Researcher: The target is a bacterial histidine kinase, or possibly one domain of it: MKGRLLIVEDEPGIRNLLAQLFRAEGYETDVAVDGEEAIVYLQEAVYDLLLMDVNMPGRTGIEVLRHQDRIGRRVRTILMTALGEKEAMEEAKRLGVVAFFGKPFDIFELKKEVTVQISHDVSG

The starting nanobody, numbered sequentially along its chain, is: QVQLQESGGGLVQAGGSLRLSCAASERSARIVSMGWYRQAPGKEREFVATIDFLGETKYADSVKGRFTISRDNAKNTVYLQMNSLKPEDTAVYYCAAIALLGGLLERYWGQGTQVTVSS

Backbone model:
Amino acid sequence: MKGRLLIVEDEPGIRNLLAQLFRAEGYETDVAVDGEEAIVYLQEAVYDLLLMDVNMPGRTGIEVLRHQDRIGRRVRTILMTALGEKEAMEEAKRLGVVAFFGKPFDIFELKKEVTVQISHDVSG
Amino acid sequence: QVQLQESGGGLVQAGGSLRLSCAASERSARIVSMGWYRQAPGKEREFVATIDFLGETKYADSVKGRFTISRDNAKNTVYLQMNSLKPEDTAVYYCAAIALLGGLLERYWGQGTQVTVSS
């Protein structure tokens, strides 16, 4: 098994594209439409990598990460959005974010980054 | 399946209050979060408030300080106390629940209750 991913994205087109892409690559992949669903998945399973949009209605991506940090269950994360503020980027890194992808993003670069982050965990 | 029944909607003057309630009827699903969304005519459904099984709440900025969500775990019921109502709060309010059924995440919606705030 190549690894287990959680994708958190409120836009259906992007969500469906990413799910199809990473399942075709051989990853076990769950999808959440917002931060509320994300927290439920993160409680019920262990994921090797979280791919998450920051700008979501209700609980934002940063608020998901803060929640996970508060309960001691940080997860390696790629954020899929533009973070304009230096303080926000520094907090994200402290919370377990290993890469940032602005929208629109290059799908090939995202695939490469997921491969790097999963291979880093496996090869340790 | 989770069935959600909203009540408490109606017509109220600006500045008034309403209390919405939503009861969930399901025996085999673990409900882990309940909340409220609303949809005004010609607009997309928008988040209002949520409460999880630990009692942690989240509110939309537009309702902070005016609305309070609470939960009665024994009755599997969520409430939305709506104070200082404004005409822009006019919408159909939908109860939502996130449940785990056999390890699968499902989101369920009620039929909606109309809230109309007159000026």

Modeller: All structures and binding effects here are computed, and would need experiments to confirm them.

Researcher: The first round edits the binder with E56T in CDR2 and I98H, L105D and R107H in CDR3. What happens?

Modeller: The starting design has no reliable placement on the target, so its contacts are unknown. This set is expected to hurt, and the variant offers no dependable contacts to explain why.

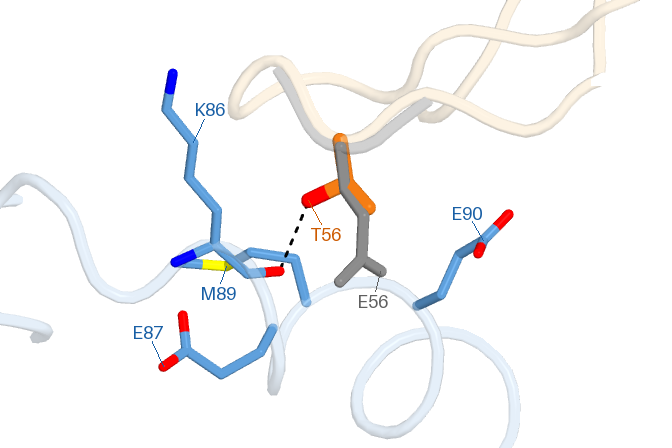
E56T near target K86, E87, M89 and E90, with the old binder overlaid on the new pose, the old side chain gray, the new orange and target residues blue. In every panel, a dashed line is a polar contact in that particular model; the text goes by what most predictions agree on, which may be fewer bonds.

Researcher: What about I98R alone, putting a positive charge in CDR3?

Modeller: That is expected to hurt. The binder's position remains uncertain, and the starting design stays as the parent sequence.

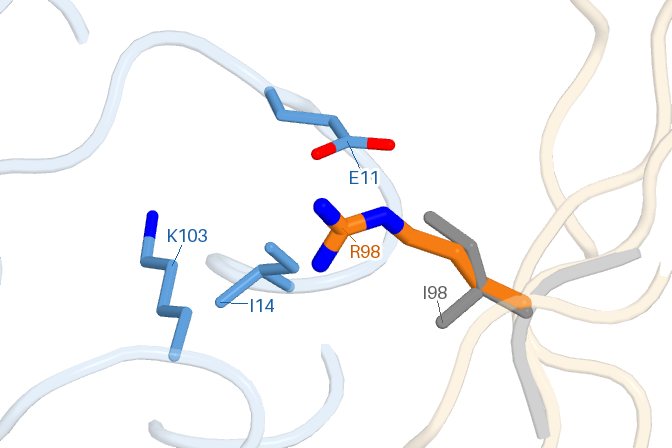
I98R near target E11, I14 and K103, with the old binder overlaid on the new pose.

Researcher: And V32K in CDR1, T50L and F53M in CDR2, and L105M?

Modeller: Together they are expected to hurt. No clear binding mode emerges to suggest a cause.

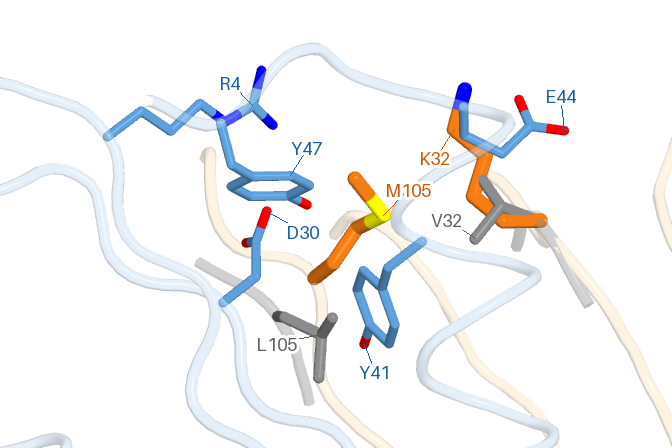
L105M and V32K near target D30, Y41 and E44, with the old binder overlaid on the new pose.

Researcher: L100D trades a CDR3 leucine for an acid. How does it fare?

Modeller: The swap is expected to hurt. It removes a hydrophobic side chain, but the placement is too doubtful to tie that to a contact.

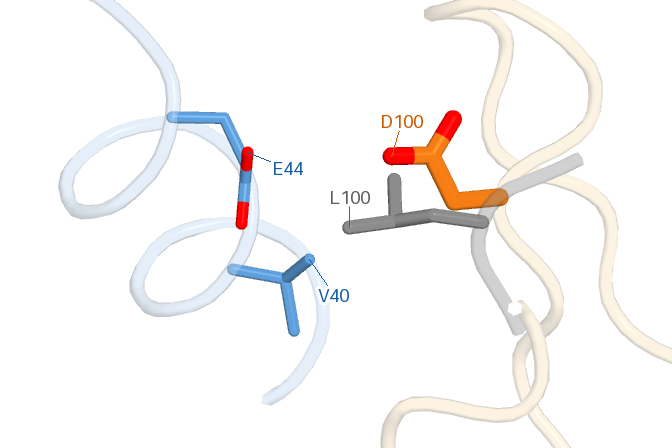
L100D with target V40 and E44.

Researcher: Next are S28G in CDR1, T57I and K58R in CDR2, and I98L.

Modeller: This combination is expected to hurt, and where the binder sits is still unresolved.

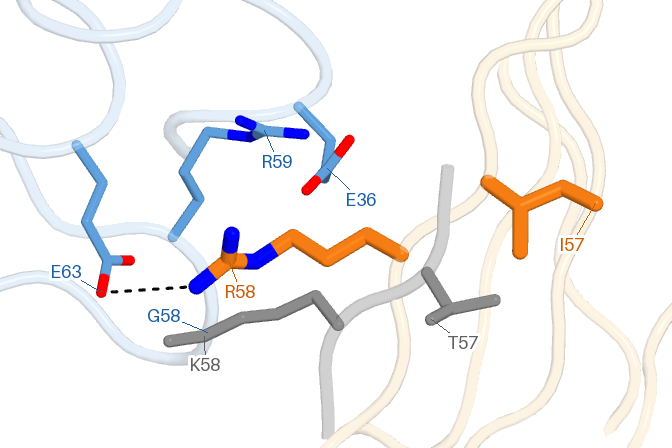
K58R and T57I with target E36, G58, R59 and E63.

Researcher: How about R30K in CDR1, with E56L, K58Q and I98N?

Modeller: Against the parent sequence, these are expected to hurt. Without a trustworthy interface, the reason stays open.

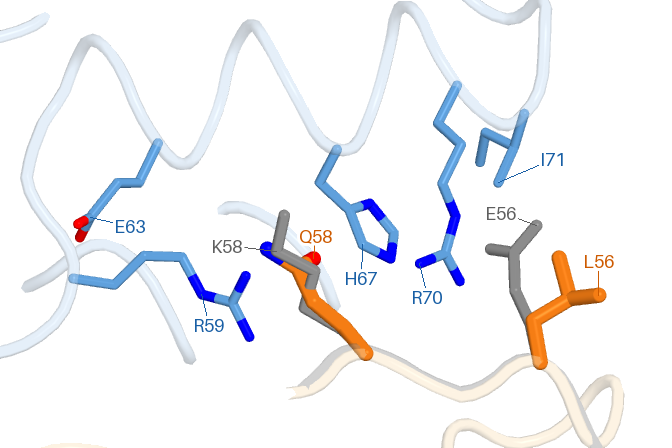
K58Q and E56L near target R59, E63, H67 and R70, with the old binder overlaid on the new pose.

Researcher: E56N removes a CDR2 charge, while L105W enlarges a CDR3 side chain. What follows?

Modeller: The pair is expected to hurt, again with no settled placement. Neither edit is kept.

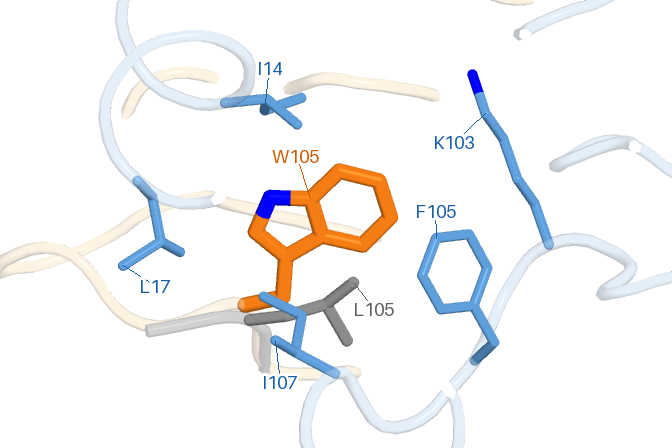
L105W near target I14, L17 and F105, with the old binder overlaid on the new pose.

Researcher: What about L104R and L105V, at neighbouring CDR3 leucines?

Modeller: They are expected to help greatly, and both enter the parent sequence. The binder now has a defined position, with its V105 against target E37, V40 and Y41, while its R104 makes no lasting target contact. A compact hydrophobic side chain may suit that helix face, though the two edits share the credit.

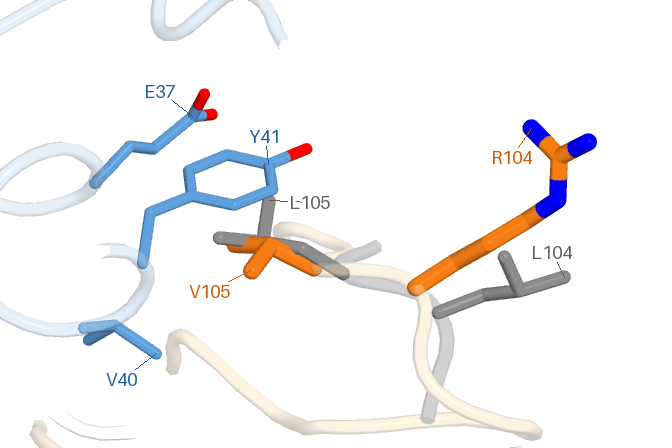
L105V and L104R with target E37, V40 and Y41.

Researcher: Then comes K58F in CDR2. What does the lysine touch?

Modeller: It lies against target E63 and forms a salt bridge with it. The edit is expected to help, and is carried forward. The phenylalanine rests on target R59 and E63, so a ring covering their aliphatic stems may be worth more than the charge pair. That comes despite binder D52 losing its salt bridge to target R59, and binder D52 and F53 leaving target I39.

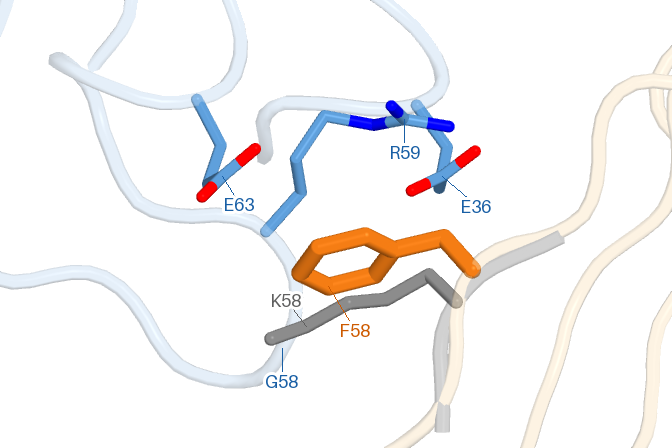
K58F with target E36, G58, R59 and E63.

Researcher: What does I98M do in CDR3?

Modeller: The isoleucine sits against target E36, E37 and V40. Methionine is expected to make little difference, so the parent sequence stands. It touches the same residues, which suggests either side chain can fill this space. Binder V105 gains contact with target E37 and a backbone hydrogen bond to target Y41, without evident benefit.

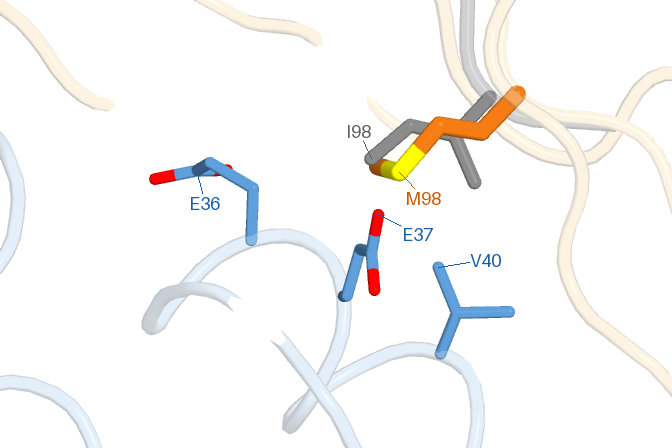
I98M with target E36, E37 and V40.

Researcher: Suppose S28T and the CDR3 edit E106Q accompany the reversions F58K and R104L.

Modeller: Of these binder residues, only F58 steadily touches the target, at R59 and E63. The set is expected to hurt badly. The restored lysine leans on target R59 and regains its salt bridge to target E63. Losing the ring probably contributes, given the effect of K58F alone, but the other edits could matter through loop shape.

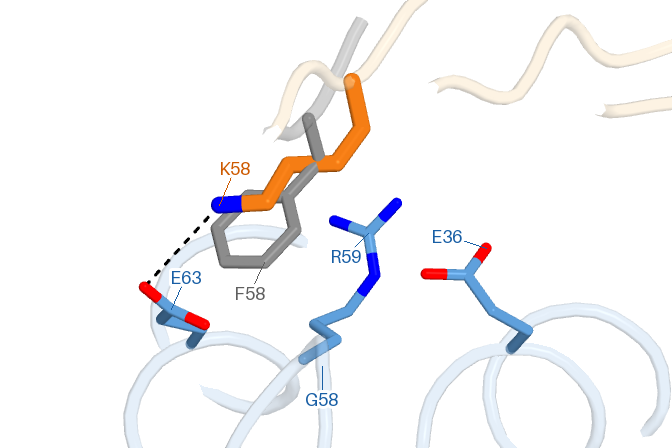
F58K with target E36, G58, R59 and E63.

Researcher: And F53R, F58D, L100H and V105A together?

Modeller: Binder F53 grazes target Q43, binder F58 covers target R59 and E63, binder L100 meets target E44, and binder V105 lies on target V40 and Y41. Replacing them is expected to hurt severely, and the binder no longer has a reliable placement. Stripping away so much hydrophobic surface is a plausible cause, as is putting an acid near target E63.

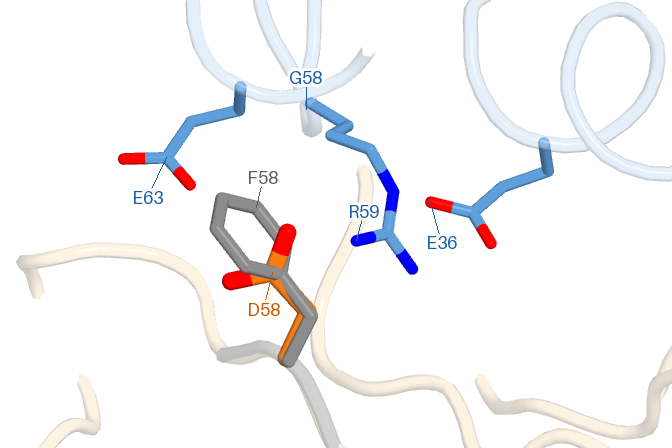
F58D near target E36, G58, R59 and E63, with the variant overlaid on the earlier pose.

Researcher: This round combines S28G, T57I, F58R and V105L. What is the result?

Modeller: Binder S28 and T57 have no stable target partners, while the ring at 58 meets target R59 and E63, and the valine meets target V40 and Y41. These edits are expected to hurt a great deal. The binder shifts: its R58 forms a salt bridge with target E36 but comes near the like charge of target R59, and its L105 touches target Y41 and E44. Repulsion or the longer leucine may displace it, though neither is tested separately here.

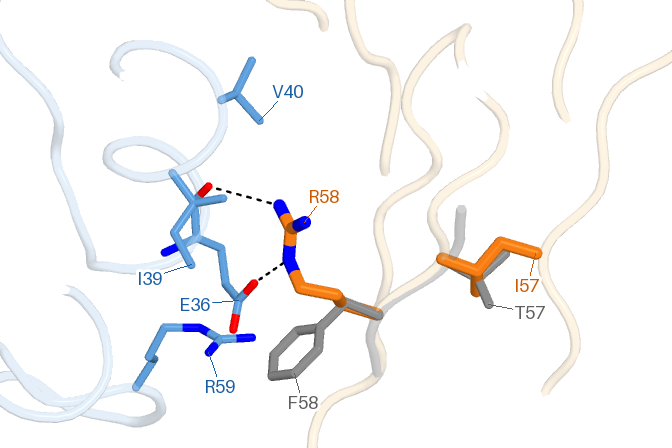
F58R and T57I near target E36, I39, V40 and R59, with the old binder overlaid on the new pose.

Researcher: What of T50Q in CDR2 with R107K in CDR3?

Modeller: The threonine contacts target E36, and the arginine forms salt bridges with target D34 and E37. The pair is expected to hurt substantially, leaving the binder's position uncertain. Lysine keeps the charge but may not span those acids as arginine's broad tip does, or glutamine may crowd the threonine's space.

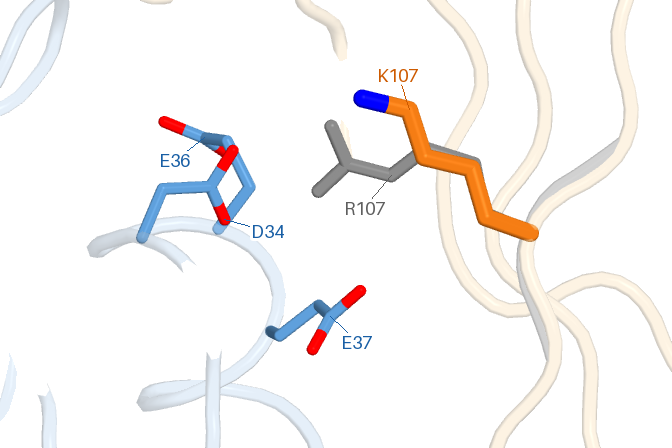
R107K near target D34, E36 and E37, with the variant overlaid on the earlier pose.

Researcher: Next are S33I in CDR1, F53Y, I98M and L100I.

Modeller: Binder S33 has no persistent target contact, and binder F53 only brushes target Q43. Binder I98 meets target E36, E37 and V40, and binder L100 meets target E44. The set is expected to help, and all of it joins the parent sequence.

Binder I33 now nestles against target E36, I39 and V40, and binder I100 reaches target V40 and Y41 as well as E44. The methionine keeps the old partners, and the tyrosine has no steady one. Since I98M alone is about neutral, fuller coverage of the helix by the new isoleucines is a reasonable, though unproven, explanation.

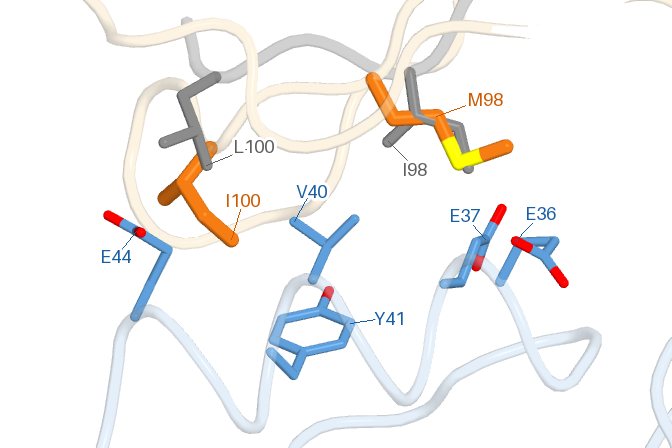
I98M and L100I with target E36, E37, V40, Y41 and E44.

Researcher: How do I33L and R107Y compare with that parent sequence?

Modeller: The isoleucine touches target E36, I39 and V40, and the arginine pairs with target D34 and E37. Changing both is expected to hurt sharply. Leucine misses target I39, while tyrosine touches and hydrogen bonds to target E37 but cannot make the salt bridges. Either loss could contribute.

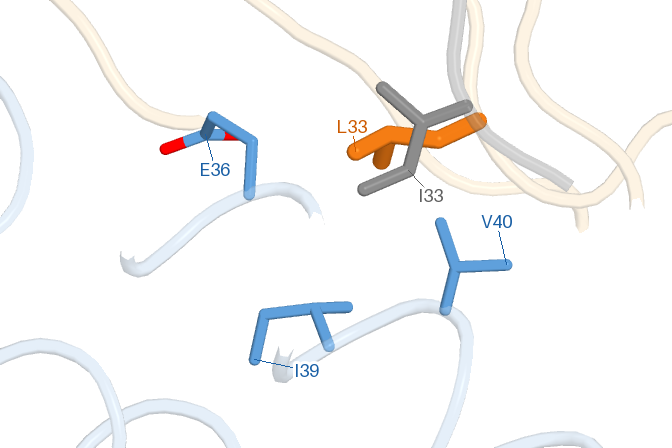
I33L with target E36, I39 and V40.

Researcher: And I33P by itself?

Modeller: Starting from the same contacts with target E36, I39 and V40, this edit is expected to hurt. Proline retains only target V40, and neighbouring binder V32 loses target V40, Q43 and E44. Its shorter reach and constrained backbone probably disturb how CDR1 lies along the helix.

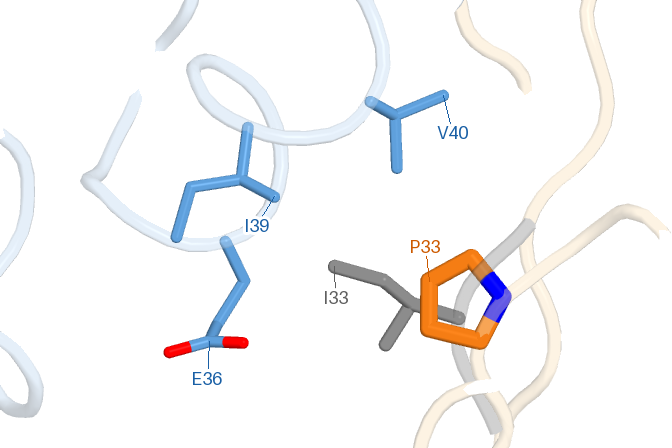
I33P with target E36, I39 and V40.

Researcher: Which design comes out best overall?

Modeller: The one carrying S33I, F53Y, K58F, I98M, L100I, L104R and L105V. It is predicted to bind far better than the start, with a confidently modelled interface.

Its sequence is: QVQLQESGGGLVQAGGSLRLSCAASERSARIVIMGWYRQAPGKEREFVATIDYLGETFYADSVKGRFTISRDNAKNTVYLQMNSLKPEDTAVYYCAAMAILGGRVERYWGQGTQVTVSS

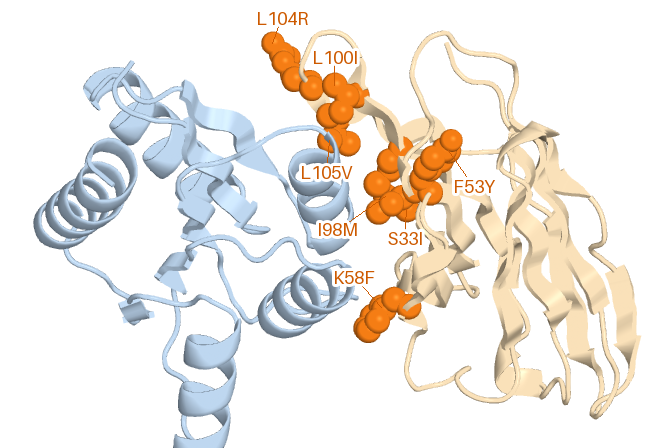
The whole final complex, with the target pale blue, the binder pale orange and side chains that differ from the start as orange spheres.

Researcher: So what does this target want from a binder?

Modeller: The predictions favor hydrophobic coverage of the target helix from E36 to E44, centred on V40. The binder supplies it with the beta-branched V32, I33, I100 and V105, plus methionine or isoleucine at 98. Aromatic rings extend the patch, with binder F58 on target R59 and E63, and binder framework residue F47 on target E36 and G58.

Around that patch, the modelled interface uses complementary polar groups. Binder R107 pairs with target D34 and E37, binder R30 with target E44, and binder E56 with target R70. Binder T50 hydrogen bonds to target E36 and R59, and binder D52 to target Q43 and H67. None of these polar positions is tested alone.

In the binder, the predictions disfavor proline at 33 and prefer phenylalanine to lysine at 58. With less certainty, because the edits come in groups, they also argue against other charged residues at 58, replacing T50 or R107, and making V105 smaller or larger.